Side-chain requirements of a nanobody directed against a glutaredoxin domain-containing protein

The nanobody covers a surface of the glutaredoxin domain-containing protein made up of a helical face and neighbouring loops. The helix presents an isoleucine among charged side chains, and the loop that follows it contributes a methionine.

Target sequence: MEVNVYSIPTCAWCEKLKTWMKKKKISFIEHDLTESDSARDEMIEKSHQMATPVTIVKFFEEKEEDGEIIKTLVKENVVVGFEEKKLEAALKEE

Starting nanobody: EVQLVESGGGLVQAGGSLRLSCVASGIPISDLFLAWYRQPPGNERDWVATITSDKPFYADSVKGRFTVSRDNAKNTLYLQMNSLEPEDTATYYCWDMLYGIWGQGTLVTVSS

Modelled complex:
């Protein structure tokens, strides 16, 4: 499971989200929208809006083929804003 | 210090075209994260279009009719609006997410 958080430094809801994730001991990758055009593109492509925070949760399946580990994306959940029930659901592979 | 000023609004008949401009001052436009919004009379502001590096994004209601672009040399964001409909009537705003700054808006009226 890979958790990606898209934020800006001045966003109060972004700080609340990050604090909530730390409390829950959820590891996440922070994408600062002030520093990355590719992060901006991903945020809009997946959320279909100009809002922060955006959380993208990715689930992978690993298979061994020809002696190599192949990592395949099997599920992706997108949560816009700090929506605690939606975030809890998104963190489960169901 | 950072300011956004929209222009190019006006009265146009249905099926017509307008080009809106948003001129930034105080910072290069390449350092902003800009979007076009619109507020129809008596309604909330709705997202219209955004451009990141050179990749445009549109609300479904304007896809195929509107084109967002920017000219870094002129420090200007553009919105080309074609095939205008009466429901496109709104005050159009330029907004920057990074600084939380709105322009003053430019009124577009589309008559039937």

All structures and binding changes described here are predictions of a computational model rather than experimental observations. Numbering is sequential along each chain, not by an antibody scheme. Each step modifies the reference, meaning the best design so far, and is compared with it.

1. L32Y+A35M+F57S is strongly disfavored by the calculation. In the starting design, binder F57 in CDR2 lies against target D41, I44 and E45, while in CDR1 A35 meets target M50 and L32 grazes target R40. The variant cannot be placed reliably on the target. Loss of the aromatic ring and crowding at position 35 are both plausible causes.

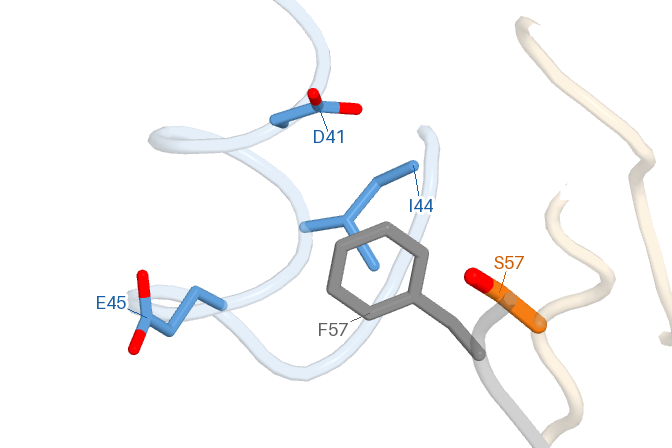
Binder F57S beside target D41, I44 and E45, with the old side chain in gray, the new one in orange and target residues in blue. Here and below, any dashes link polar atoms that lie close in one sampled model; the text counts only contacts that most of the models share.

2. With F57E alone, predicted affinity decreases sharply. No dependable binding geometry emerges. Glutamate removes the ring that covers target I44 and brings a negative charge toward target D41 and E45, so lost packing and repulsion probably act together.

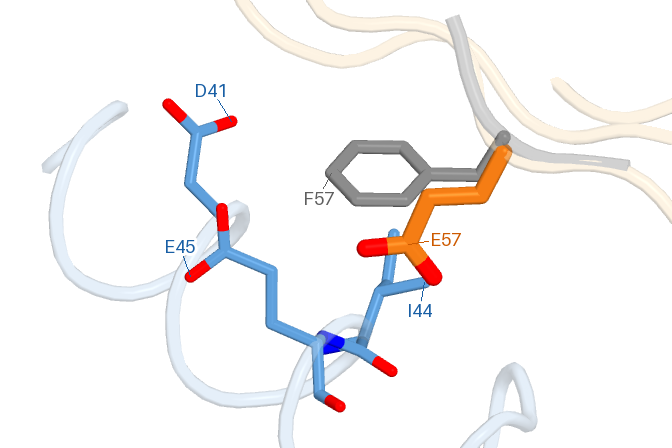
Binder F57E, overlaid on the reference pose, with target D41, I44 and E45.

3. T50M+K55H+M97I is predicted to be very harmful. In the reference, binder T50 contacts target I44 and M50, binder K55 forms a salt bridge with target E45, and M97 in CDR3 rests on target M50, A51 and T52. The variant has no trustworthy pose, so the damage cannot be assigned to any one substitution.

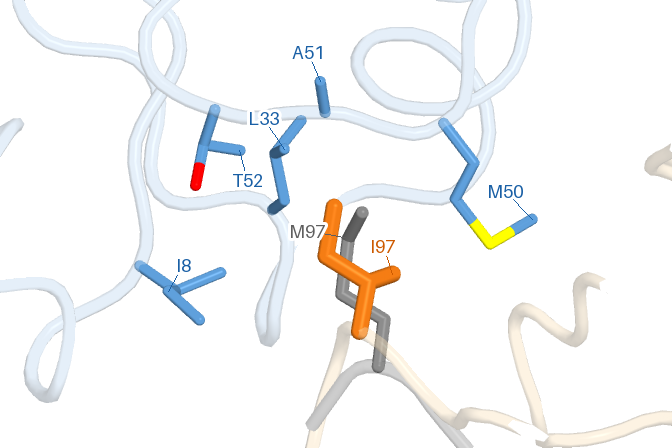
Binder M97I with target I8, L33, M50, A51 and T52.

4. S53H leaves predicted affinity essentially unchanged. The CDR2 serine only brushes target D37 and D41, and histidine keeps a marginal contact with D37. Binder W47 also loses its packing against target M50, with no evident net cost. Position 53 seems peripheral enough to accept a larger residue, but the starting design remains the reference.

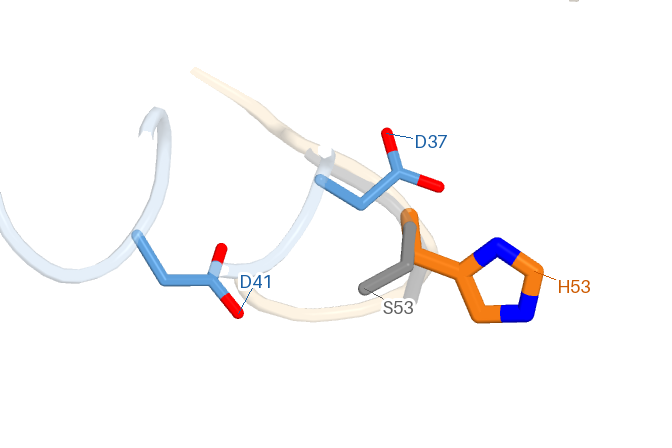
Binder S53H near target D37 and D41.

5. K55H+F57Y is favored by the calculation and becomes the reference. Binder Y57 preserves the packing against target D41, I44 and E45 and adds hydrogen bonds to both acidic residues. Binder H55 gives up the salt bridge to target E45 and only skims D41. The tyrosine hydroxyl plausibly outweighs that loss, although neither substitution is tested alone.

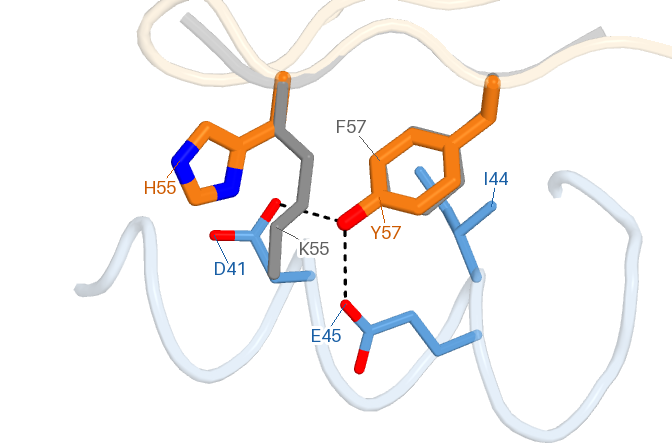
Binder K55H+F57Y with target D41, I44 and E45.

6. For L32S+S53D+Y57P, predicted affinity decreases greatly. The model finds no convincing complex. In the current reference, binder S53 hydrogen-bonds to target D37, which an aspartate could repel, and proline cannot reproduce the contacts of binder Y57 with the helix. Binder L32 has little contact to lose, though its replacement might alter CDR1.

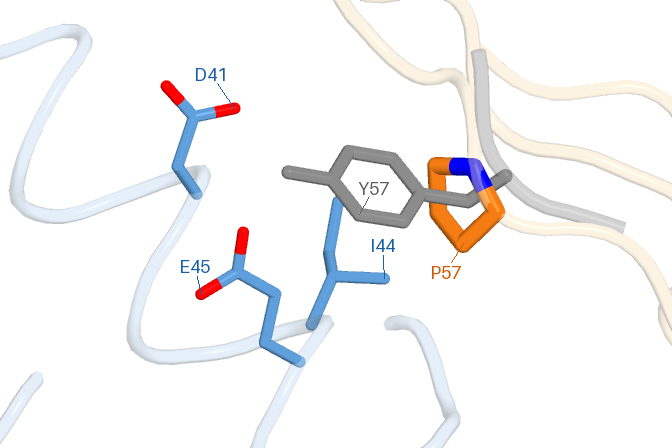
Binder Y57P, superimposed on the reference pose, with target D41, I44 and E45.

7. The calculation strongly disfavors L32M+L34F. Binder L32 and L34 make only glancing contact with target R40 and M50, respectively, yet the variant lacks a reliable pose. Direct contacts do not explain this result. One possibility is that altered packing within the nanobody displaces the intervening F33, which lies against target R40, M43, I44 and M50.

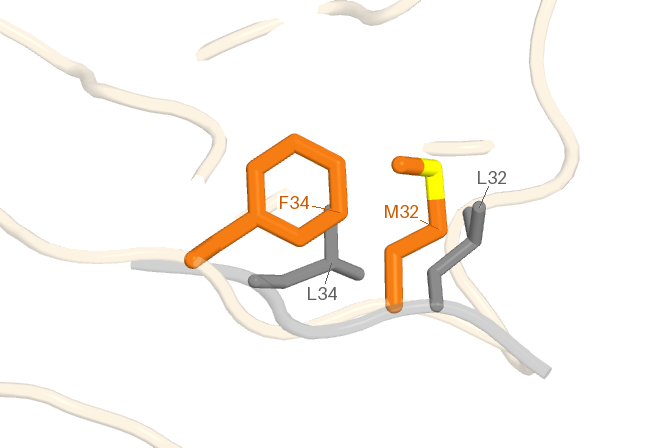
Binder L32M+L34F, with no target residue close enough to be drawn.

8. With L98F, predicted affinity increases, and the substitution is carried forward. Leucine at this CDR3 position packs only against target T34, whereas phenylalanine also reaches target I8, L33 and R40. Binder M97 gains a contact with target I8 as well. The larger ring appears to cover nonpolar surface that leucine leaves unused.

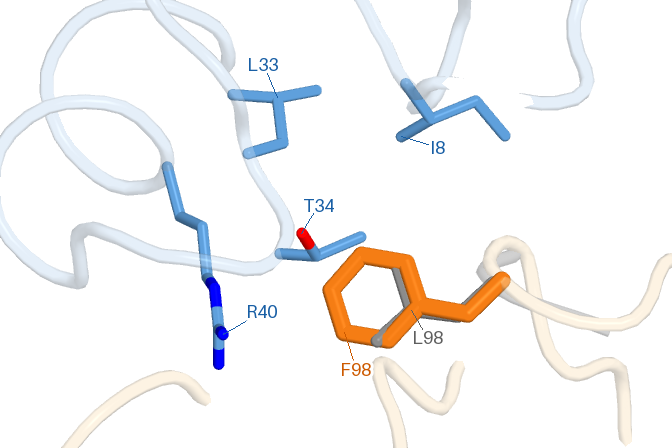
Binder L98F among target I8, L33, T34 and R40.

9. L32I+F33Y+Y57K is predicted to be severely harmful. No credible arrangement of the two chains is found. A hydroxyl on binder F33 may be hard to accommodate near target M43, I44 and M50. Lysine at binder position 57 complements the charge of target D41 and E45 but lacks the ring that covers I44. Neither effect can be separated from the change at the marginal L32.

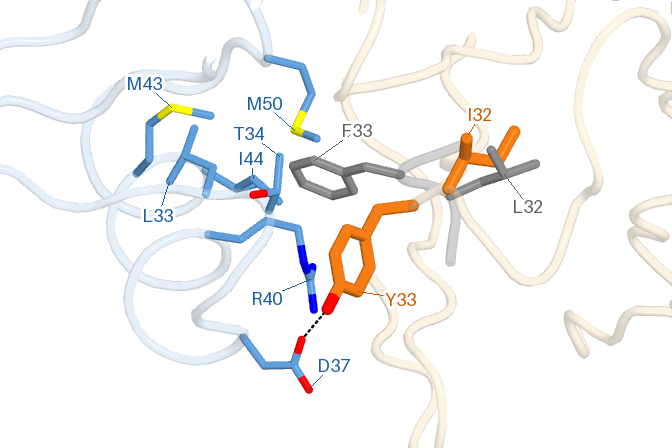
Binder L32I+F33Y with nearby target residues, including R40, M43, I44 and M50.

10. F33E+M97Y brings a large decrease in predicted affinity. Binder F33 and M97 both touch target M50 in the reference, and with both replaced the model cannot settle on a complex. Glutamate would put a charge in a largely nonpolar site, while tyrosine may be too bulky for the target loop from M50 to T52.

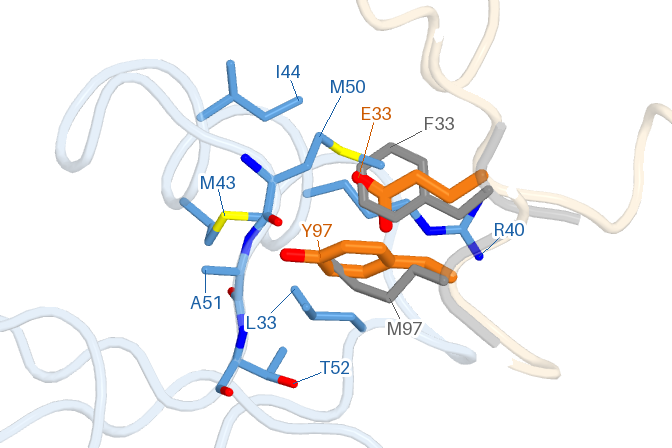
Binder F33E+M97Y, overlaid on the reference pose, with target residues including R40, M43, I44, M50, A51 and T52.

11. Y57N+F98L is heavily disfavored by the calculation. The variant has no dependable pose. Restoring binder L98 undoes step 8, but leucine supports a defined complex in the design from step 5, which differs from this variant only at position 57. That points to asparagine, which is probably too short and polar to replace tyrosine across target D41, I44 and E45.

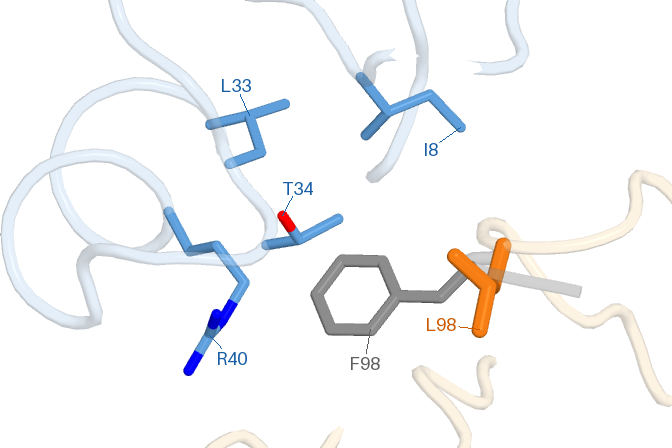
Binder F98L with target I8, L33, T34 and R40.

12. Predicted affinity decreases steeply with T50L+Y57K+F98L. The binding geometry is again unresolved. The binder loses the rings at both 57 and 98, and leucine at its position 50 may crowd target I44 and M50. As in step 9, a positive charge near the acidic helix does not rescue the combination.

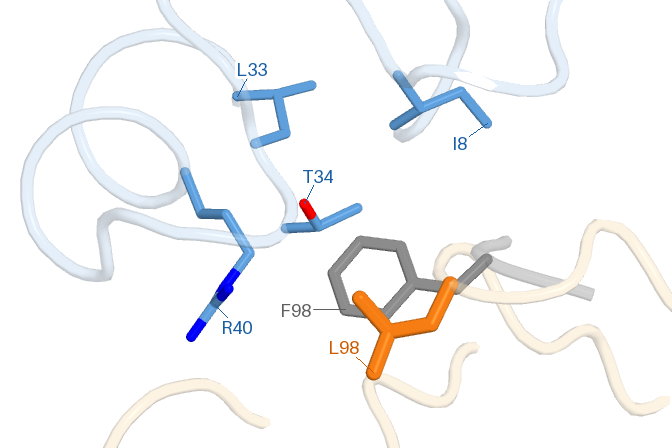
The F98L substitution in the binder, beside target I8, L33, T34 and R40.

13. T52N+M97L+G100Q is strongly favored by the calculation, and all three substitutions enter the reference. Binder N52 retains threonine's contact with target R40 and hydrogen bond to D41, and adds a hydrogen bond to the backbone of target D37. Binder L97 stays against target M50, A51 and T52 but releases I8, which binder Q100 now touches lightly where glycine had no steady contact. In the framework, Y37 gains a hydrogen bond to target Q49 and packing against M50, and W47 shifts from target M50 to I44. Binder W95 also ceases to pack against target M50. The added hydrogen bonds and the rearrangement around this methionine may explain the gain, but no single substitution can be credited.

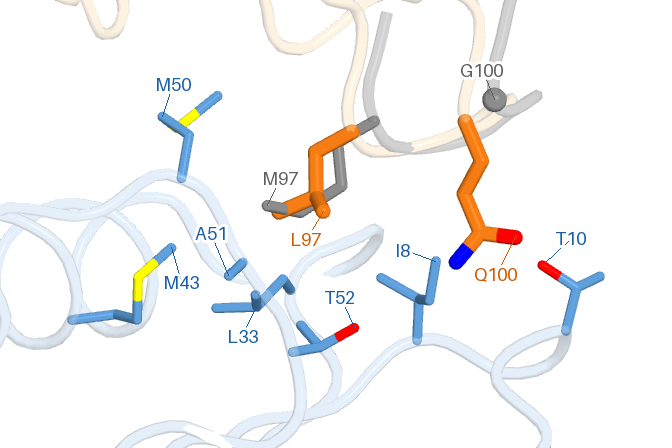
Binder M97L+G100Q with target residues including I8, M50, A51 and T52.

14. N52Y+W95V is predicted to be highly harmful. In the reference, binder N52 hydrogen-bonds to target D41 and the backbone of D37, and W95 in CDR3 bonds to the backbone of target M50. The variant cannot be positioned with confidence. Valine has no side-chain hydrogen-bond donor, and tyrosine is probably too large to take asparagine's place.

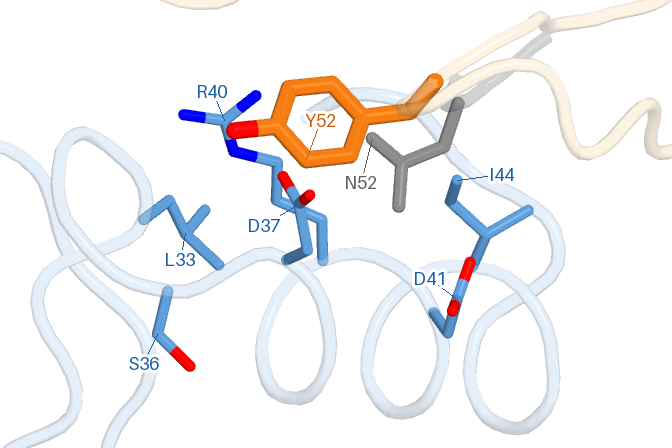
Binder N52Y, superimposed on the reference pose, with target residues including D37, R40 and D41.

15. With F33W+L34V+F98E, predicted affinity decreases by a wide margin. Binder W33 keeps target R40 and M50 and reaches T34, but loses M43 and I44. Binder E98 merely skirts target I8, T10 and T34, and V34 makes no steady contact. Binder Y37 loses its bond to target Q49 and its packing on M50, and binder W95 loses its backbone hydrogen bond. New contacts from binder N52, W95 and L97 apparently cannot offset these losses.

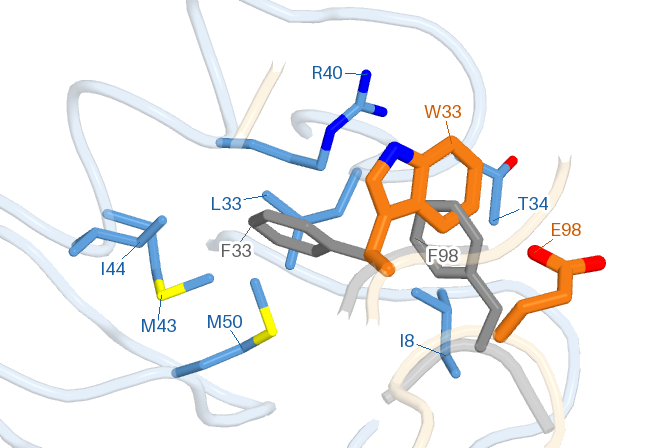
Binder F33W+F98E with target I8, L33, T34, R40, M43, I44 and M50.

16. The calculation strongly disfavors T50I+Y57R+Q100L. Binder R57 retains only the contact with target I44, losing tyrosine's hydrogen bonds to D41 and E45 and forming no salt bridge. Binder I50 adds packing against target Q49, and binder L100 against target I8. Elsewhere in the binder, W47, N52 and W95 gain contacts, but Y37 loses its bond to target Q49 and its packing on M50, and W47 leaves target I44. The new contacts seem a poor exchange for those of the two tyrosines.

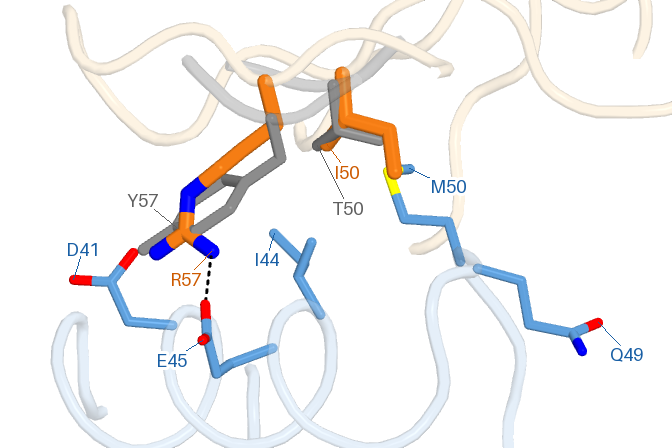
Binder T50I+Y57R with target D41, I44, E45, Q49 and M50.

The best design overall is that of step 13, which carries T52N+K55H+F57Y+M97L+L98F+G100Q. Its predicted affinity is far higher than that of the starting nanobody, and its interface is modelled with confidence.

Final sequence: EVQLVESGGGLVQAGGSLRLSCVASGIPISDLFLAWYRQPPGNERDWVATINSDHPYYADSVKGRFTVSRDNAKNTLYLQMNSLEPEDTATYYCWDLFYQIWGQGTLVTVSS

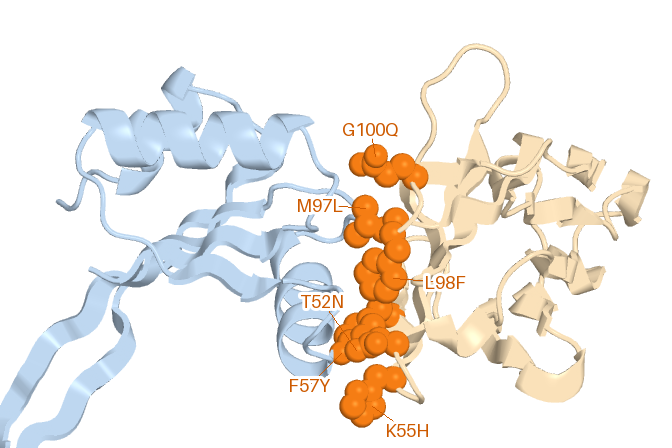
The whole final complex, with the target in pale blue, the binder in pale orange and side chains that differ from the start as orange spheres.

The predictions favor a binder that surrounds target I44 and M50 with closely fitting side chains and meets the acidic helix with neutral hydrogen-bonding groups. Three aromatic residues carry much of the interface: binder F33 against target R40, M43, I44 and M50, binder Y57 across target D41, I44 and E45, and binder F98 against target I8, L33, T34 and R40. Compact A35 and T50, together with aliphatic L97, complete the packing around target M50, while binder Y37 and W95 hydrogen-bond to its backbone and W47 packs alongside. In CDR2, N52, S53 and H55 supply polar partners for target D37 and D41.

The clearest thing to avoid is loss of the ring at binder position 57, since every such variant is disfavored, even with a positive charge. The predictions also argue against acidic residues at 33 and 98, larger residues at 33, 35 and 50, tyrosine at 52 or 97, and replacement of L32, L34 or W95, although these cautions rest on combined substitutions.